# Designing a minibinder for a pseudouridine synthase

The target is a pseudouridine synthase from Lachnospiraceae.

Target sequence: MNRILIYRISEKDSPCTVESFLKARGYSRQIIIQLKKNSNSIKANGRWAYIKTMLHTGDELMIFLEEPQSSERILPVPLPLSVVYEDEDILVVDKPADMPVHPSINNYDNTLANAVAYYYQSDKEPFVFRCINRLDRDTTGLLIVAKNALSASILSAQMKERQIHRTYLALCDGTLPSSQGTIDAPIARREGSAIERCVDFENGERAVTHYRVLETCSQVTLAELRLETGRTHQIRVHMQYLGAPLMGDYLYHPDFTRISRVALHSSALEFMHPITGKPMRFHVPLPEDMEKARQPRRI

Starting binder: MFRLDDPEFDEEARRYARAAFELAKRRFGDDAASFVLELSRAEVTIDGTTLKVYTLRFSNGRRYRFLVYDGEIKLKQAR

Modelled complex:
């Protein structure tokens, strides 16, 4: 979405070019290129300026970020959307089960991207879907959507630097070896599979999951999980590797006696706001199906 | 589905859901519906300040988000 940013040049930054000032503030190369192409994108002290314009202490810099067009191939569809938080720069949602994040083959109108595109359709301006973290189709919980390219660039850098903290809740079948622990086991694609992953110490990519047991009742464990890494199916594979696979996992533990989907929920996110720099924390409780599944079944 | 008198919700959630429903009726008129079909909740902490967010869906299909801050209900958004 379109965004206007206003900066006051401090003595610390002066003298500098517009380009060097923006690069220091998380503007990606692609954003800089886009600003160069649009002659109406930069003002210095109320006058149209260029990427090479020199800035001095007390100058006012105004940046007009524009989206040239909406995301291609994302159809707006009036799907369920649970909005937790929204401002000019971010949208935080609580994703339901049975919803992929991005369109793919056979999933072109049933995704979070379709729902968010519909949510912004009435704004009558270009919208590009930029999701910062990912959840599997049947995983529920918190996702961050960036509303502009600058917010996406800054949040993506936080993700790379492991400054976005992700907390999950899971229902595991069985007991864990201790009340807390660390699973440090590399993950690779299982040979001969299009979608399955496995622990692979020889060819896997680094994957680290920290867990803490919250409760155990009748061979079902509610665990809190924190990720250092974000590999595909990481929690699902790591918990299977421990011998306490997730309930309802159609790939790694197809036991649907308590729940009809993988019992995994993104319950908390912590990060710094991409523009204001303020610390932010989001929390959503267990969904109803997981809450019911942790109770002992009656005959 | 959430009902305002459901004993399985905590007393705080029921109180805020009722107050938010009355606020929505006042702001958007009598077509807001007679009961809540759905309640979802989240917590948001910004710069050390924690807000509770409740999303209510009425029988007429409308959705409203309410923030609870310092015990006050603020209507932030309806979409």
């Amino acid at each position: 979405m379109n965004r206007i940013l206003i900066y006051r040049i401090s003595e610390k930054d002066s003298p500098c070019t517009v380009e060097s000032f923006l690069k220091a503030r998380g503007y990606s190369r692609q954003i800089i290129i886009q600003l160069k192409k649009n002659s109406n994108s930069i003002k210095a002290n109320g006058r149209w300026a260029y990427i090479k314009t020199m800035l001095h202490t007390g100058d006012e810099l105004m940046i007009f970020l524009e989206e040239p067009q909406s995301s291609e191939r994302i159809l707006p569809v009036p799907l369920p959307l649970s909005v937790v938080y929204e401002d000019e720069d971010i949208l935080v949602v609580d994703k339901p089960a049975d919803m992929p994040v991005h369109p793919s083959i056979n999933n072109y109108d049933n995704t979070l991207a379709n729902a968010v595109a519909y949510y912004y359709q009435s704004d009558k301006e270009p919208f590009v879907f930029r999701c910062i973290n990912r959840l599997d189709r049947d995983t529920t919980g918190l996702l961050i959507v960036a509303k502009n390219a600058l917010s996406a660039s800054i949040l993506s850098a936080q993700m790379k630097e492991r400054q976005i903290h992700r907390t999950y809740l899971a229902l595991c079948d069985g007991t864990l070896p201790s009340s807390q622990g660390t699973i440090d086991a590399p993950i690779a694609r299982r040979e001969g599979s299009a979608i399955e992953r496995c622990v692979d110490f020889e060819n896997g990519e680094r994957a680290v999951t920290h867990y803490r047991v919250l409760e155990t009742c009748s061979q079902v464990t509610l665990a809190e999980l924190r990720l250092e890494t974000g590999r595909t199916h990481q929690i699902r594979v790591h918990m299977q590797y421990l011998g306490a696979p997730l309930m309802g996992d159609y790939l790694y533990h197809p036991d649907f006696t308590r729940i009809s989907r993988v019992a995994l929920h993104s319950s908390a996110l912590e990060f710094m706001h991409p523009i204001t720099g303020k610390p932010m924390r989001f929390h959503v409780p267990l969904p109803e199906d997981m809450e019911k599944a942790r109770q002992p079944r009656r005959i | 589905m959430f009902r305002l008198d459901d004993p399985e919700f905590d007393e705080e959630a029921r109180r805020y859901a009722r107050a938010a429903f009355e606020l929505a009726k006042r702001r958007f008129g009598d077509d807001a519906a007679s009961f809540v079909l759905e309640l979802s909740r989240a917590e948001v902490t910004i710069d050390g300040t924690t807000l509770k967010v409740y999303t209510l869906r009425f029988s007429n299909g409308r959705r409203y988000r309410f923030l609870v801050y310092d015990g006050e209900i603020k209507l932030k958004q309806a979409r």

All structures and binding changes described here are computed predictions, not experimental observations.

## 1. Positions 42 and 43

The first variant puts leucine in place of the binder's Ala42 and isoleucine in place of Glu43, and is predicted to bind worse. In the starting design, loop residue Ala42 rests against target Val84, while Glu43, in strand 2, forms a backbone hydrogen bond with target His283. The variant cannot be placed reliably on the target, so neither substitution can be singled out.

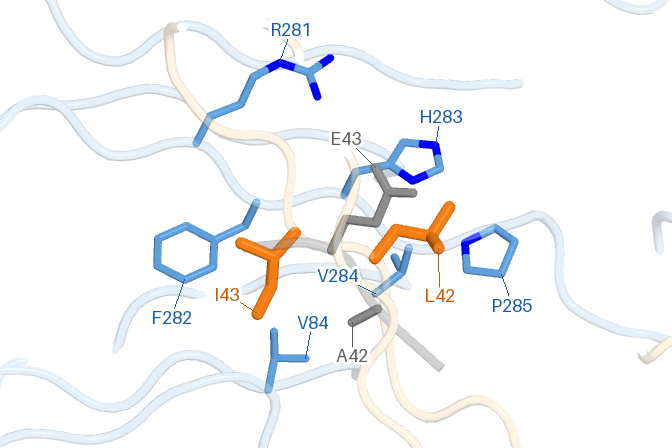
Leu42 and Ile43 overlaid on the earlier pose near target Val84 and His283, with old side chains gray, new ones orange and target residues blue. Only one of the repeated predictions is pictured each time, with dashes for its possible hydrogen bonds; the text goes by what most predictions agree on, which may be fewer bonds.

## 2. Position 42

With methionine in place of Ala42 alone, predicted affinity is lower. A longer side chain may be hard to fit beside target Val84 in this design, but the binding arrangement is too uncertain to tell.

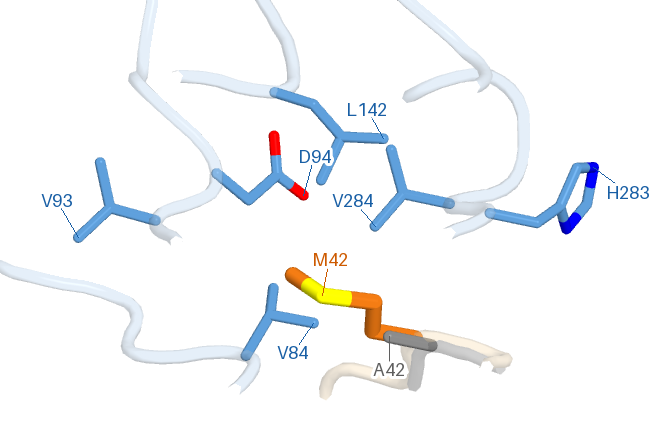
Methionine in place of Ala42, overlaid on the earlier pose near target Val84, His283 and Val284.

## 3. Positions 43 and 46

Lysine in place of Glu43, together with asparagine in place of Ile46, ranks worse. Ile46 lies in strand 2 against target Tyr85 and Met280, a nonpolar surface that probably suits an amide poorly. However, no dependable pose emerges, and the charge reversal at 43 could also contribute. The starting design remains the running best.

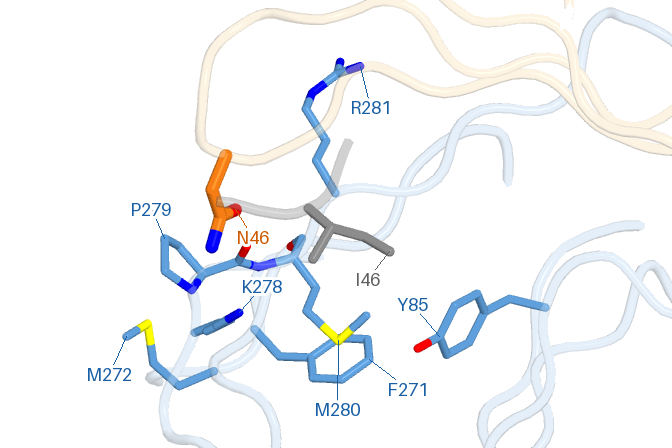
Asparagine in place of Ile46, overlaid on the earlier pose near target Tyr85 and Met280.

## 4. Position 76

Tyrosine in place of Lys76 is predicted to bind far better and gives a new running best. The lysine, in strand 6, has no lasting contact with the target. The tyrosine lies along target Val83, Val84, Tyr85 and Glu86 and hydrogen-bonds to the Val84 backbone, suggesting that a broad ring suits this strand.

The binder also shifts. Its Arg65 gains a hydrogen bond to the target's Val83 backbone, Leu67 meets target Tyr85, and the Gln77 backbone bonds to target Tyr119, while Ala42 eases away from target Val84.

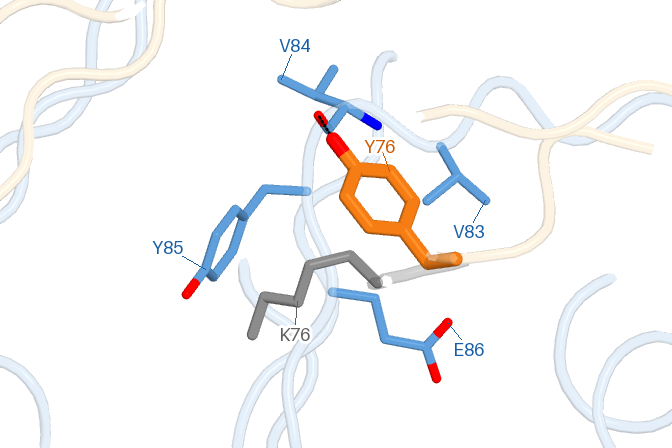
Tyrosine in place of Lys76 beside target Val83 to Glu86, with the old binder overlaid on the new pose.

## 5. Position 77

Arginine in place of Gln77 improves predicted binding and is carried forward with Tyr76. This strand 6 position keeps its packing and backbone hydrogen bond with target Tyr119. The arginine adds hydrogen bonds to the target's Tyr119 backbone and Ser122, and a salt bridge with Asp123. Its reach and positive charge appear well matched to this helix.

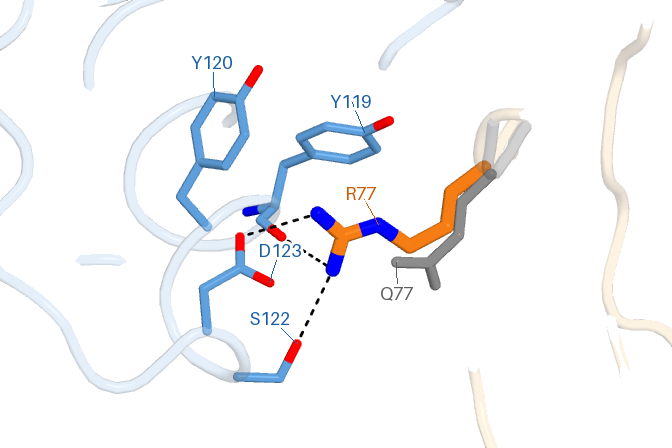
Arginine in place of Gln77, with target Tyr119, Ser122 and Asp123.

## 6. Position 67

Phenylalanine in place of Leu67, in strand 5, is expected to hurt. Both side chains lie against target Tyr85, so the contacts do not explain the loss. The rigid ring may simply fit less well.

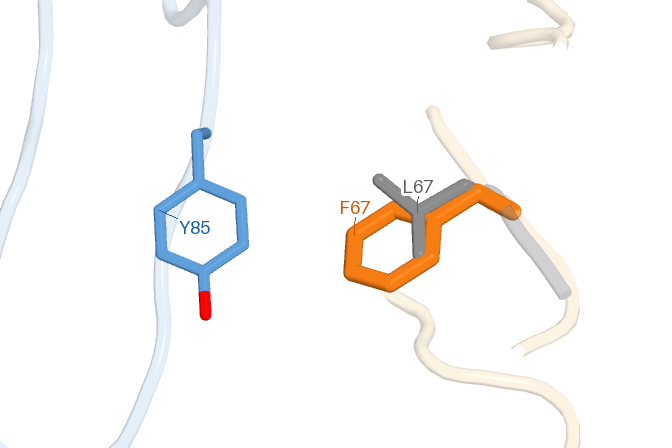
Phenylalanine in place of Leu67, with target Tyr85.

## 7. Position 79

Predicted binding is essentially unchanged with methionine in place of the binder's terminal Arg79, and the running best stands. A hydrogen bond to the backbone of target Leu79 gives way to glancing contact with target Leu81 and Tyr119, suggesting that the bond is dispensable.

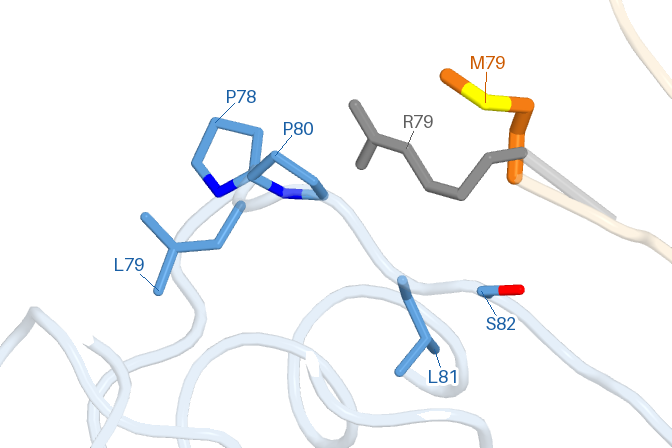
Methionine in place of Arg79, beside target Pro78 to Ser82.

## 8. Position 76

Asparagine in place of Tyr76 ranks far worse. Along the target strand the small amide touches only Glu86, and the hydrogen bond to Val84 disappears. The binder's Arg77 also loses its bonds to the target's Tyr119 backbone and Ser122, so the ring may help position its neighbor.

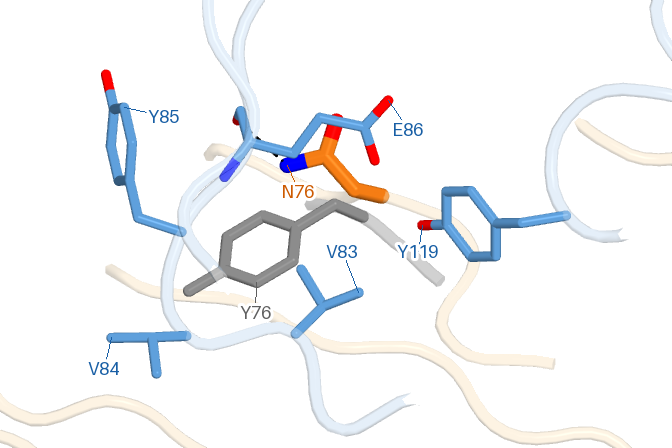
Asparagine in place of Tyr76, with target Val83 to Glu86 and Tyr119.

## 9. Position 41

A variant with glutamine in place of Arg41 ranks about the same and is not retained. Either loop residue leans on target Pro285, a contact that seems not to need a positive charge.

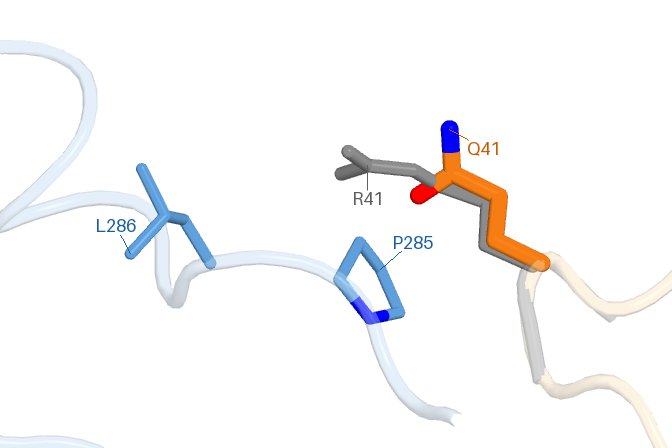
Glutamine in place of Arg41, with target Pro285 and Leu286.

## 10. Position 77

With glutamate in place of Arg77, predicted affinity is far lower. The contacts with target Tyr119, Ser122 and Asp123 vanish, and the residue instead pairs its backbone with target Val83. Repulsion from Asp123 is a plausible contributor. Although other hydrogen bonds form, the binder's Val44 and Leu67 leave target Tyr85, and Thr45 stops packing against target Arg281.

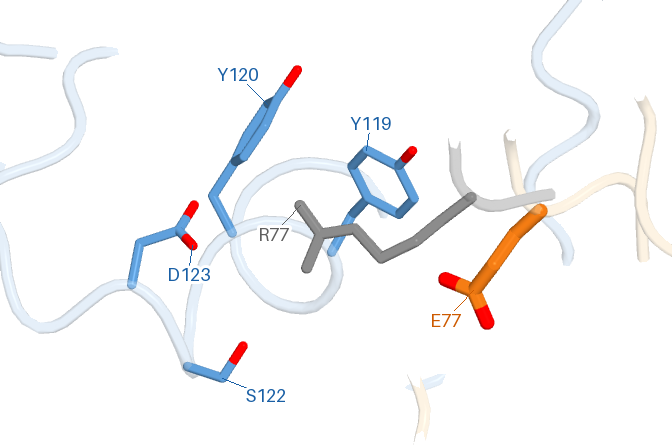
Glutamate in place of Arg77, with target Tyr119, Ser122 and Asp123.

## 11. Positions 41 and 77

Aspartate in place of Arg41, combined with serine in place of Arg77, reduces predicted binding. Asp41 still touches target Pro285. Ser77 keeps its packing and backbone bond with target Tyr119 but loses arginine's other interactions, including those with Ser122 and Asp123. This points toward position 77, although the variant does not separate the substitutions.

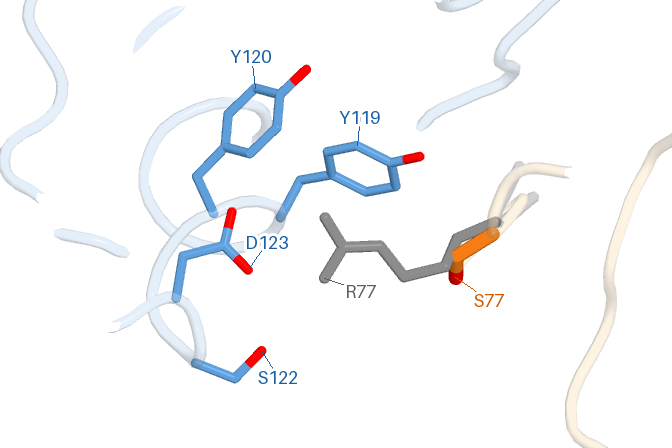
Serine in place of Arg77, with target Tyr119, Ser122 and Asp123.

## 12. Position 77

Aspartate in place of Arg77 is predicted to bind far worse. It still touches target Tyr119, but, like glutamate, it pairs its backbone with target Val83 and cannot supply the salt bridge. The disturbance spreads: the binder's Thr45 and Leu67 lose their packing, and Tyr76 loses its hydrogen bond to target Val84.

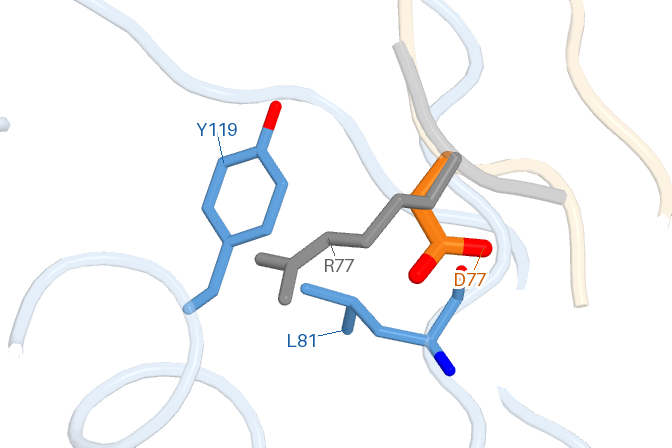
Aspartate in place of Arg77 near target Leu81 and Tyr119, with the old binder overlaid on the new pose.

## 13. Position 44

Serine in place of Val44 greatly reduces predicted binding. The valine, in strand 2, sits against target Tyr85 and Phe282, whereas the smaller, polar serine touches only Phe282. Other contacts rearrange, with the binder's Leu67 leaving target Tyr85 and both Tyr76 and Arg77 losing a hydrogen bond. Nonpolar packing here may steady the wider interface.

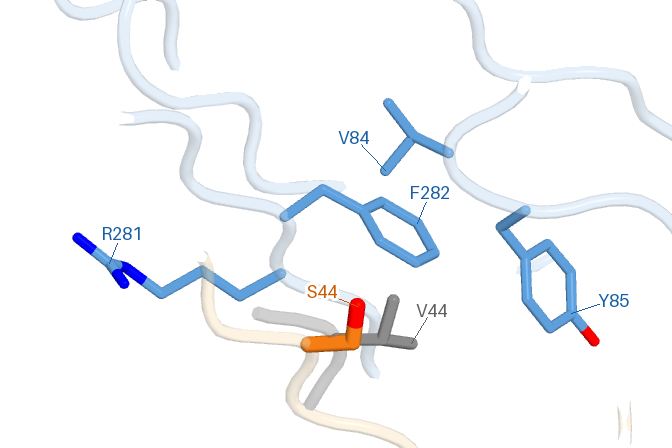
Serine in place of Val44, with target Tyr85 and Phe282.

## 14. Position 13

Valine in place of Ala13 makes no appreciable difference to predicted affinity and is not carried forward. Neither residue, in the binder's first helix, stays in contact with the target.

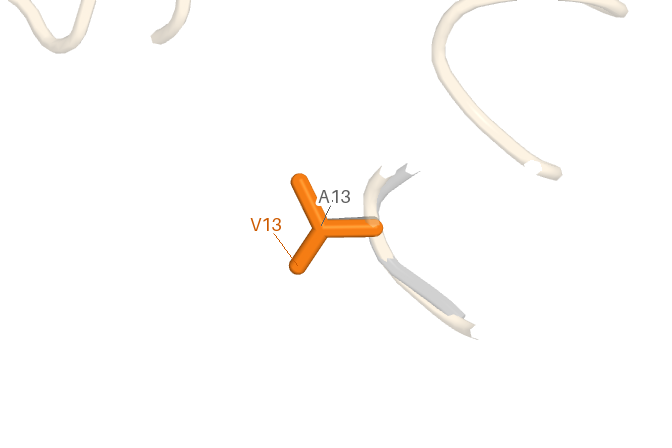
Valine in place of Ala13, with no target residue close enough to draw.

## 15. Position 44

Threonine in place of Val44 is expected to hurt greatly. It has nearly valine's shape and still touches target Tyr85 and Phe282, so lost contacts are not the explanation. Taken with serine, the result suggests that a hydroxyl is costly against these aromatic rings.

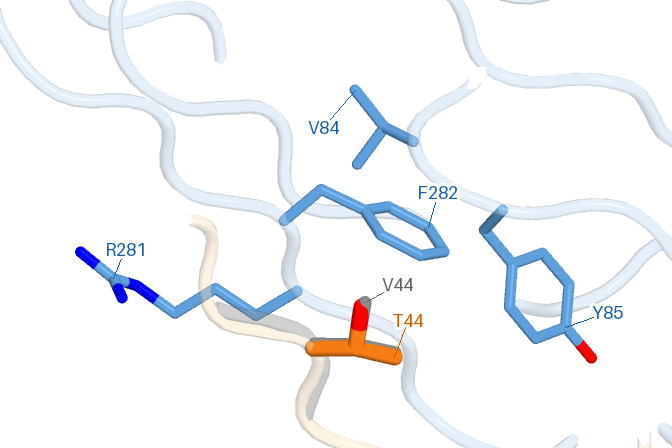
Threonine in place of Val44, with target Tyr85 and Phe282.

## 16. Position 77

On its own, serine in place of Arg77 ranks far worse. The residue leaves the target helix for a backbone bond with Val83, and the binder's Val44, Thr45 and Leu67 lose packing contacts. Since serine is neutral, the losses at this position probably reflect the missing arginine more than repulsion alone. Why the drop is milder alongside Asp41 is unclear, though that variant keeps hold of target Tyr119.

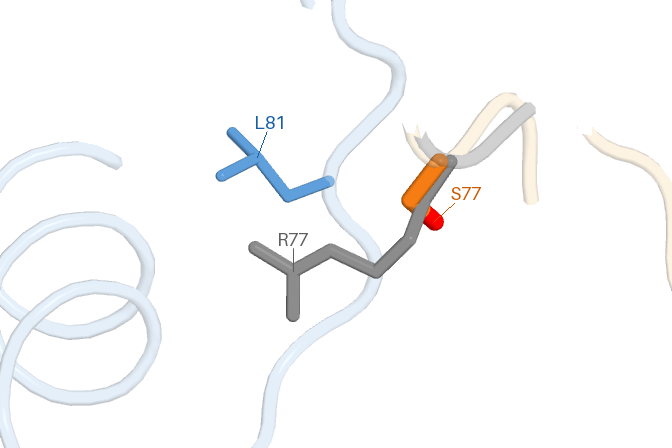
Serine in place of Arg77 near target Leu81, with the old binder overlaid on the new pose.

## 17. Positions 42 and 79

Methionine in place of Ala42, together with asparagine in place of Arg79, is predicted to bind better and becomes the running best. Where alanine only grazes the target, Met42 settles against its Val84. Asn79 gives up the bond to target Leu79 and brushes target Leu81, Val83 and Tyr119. The binder's Arg65 gains a hydrogen bond to target Ser82, and Ala78 pairs its backbone with target Val83.

Neither substitution can take sole credit. Met42 alone ranks worse in the starting design, so its effect may depend on the shifted pose or on Asn79.

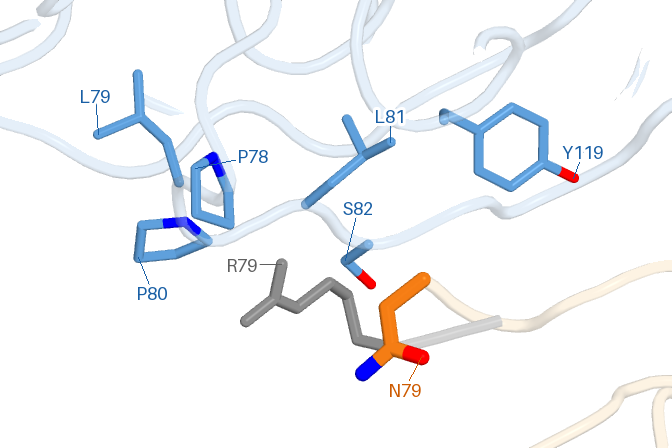
Asparagine in place of Arg79, with target Leu79, Leu81 and Tyr119.

## What the predictions favor

The best design overall carries Met42, Tyr76, Arg77 and Asn79. It ranks far better than the start, and its interface is modelled with confidence.

Final binder: MFRLDDPEFDEEARRYARAAFELAKRRFGDDAASFVLELSRMEVTIDGTTLKVYTLRFSNGRRYRFLVYDGEIKLYRAN

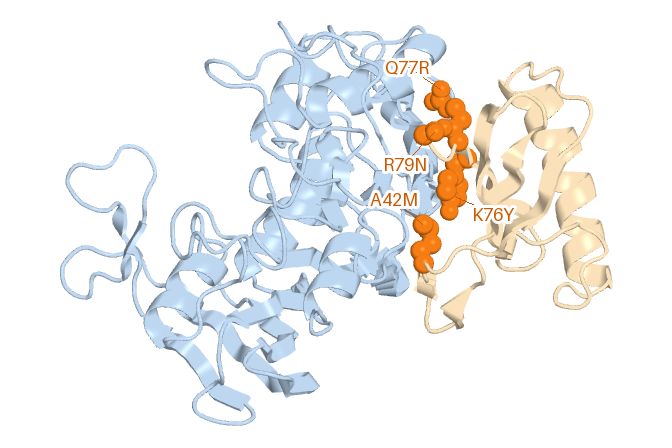
The final complex, with the target pale blue, the binder pale orange and the side chains that differ from the start as orange spheres.

The predictions favor a binder whose residues 43, 45 and 47 pair through their backbones with target His283, Arg281 and Pro279. Nonpolar side chains cover target Tyr85 and its neighbors: valine at 44, leucine rather than phenylalanine at 67 and, less certainly, isoleucine at 46. Position 76 favors a tyrosine lying along target Val83 to Glu86, and position 77 an arginine reaching target Tyr119, Ser122 and Asp123.

Binder positions 13, 41 and 79 tolerate some change, while Met42 is supported only alongside Asn79 in the final design. The substitutions expected to hurt most, and so to be avoided, are a hydroxyl-bearing residue at 44, a small amide at 76, and an acidic residue or serine at 77.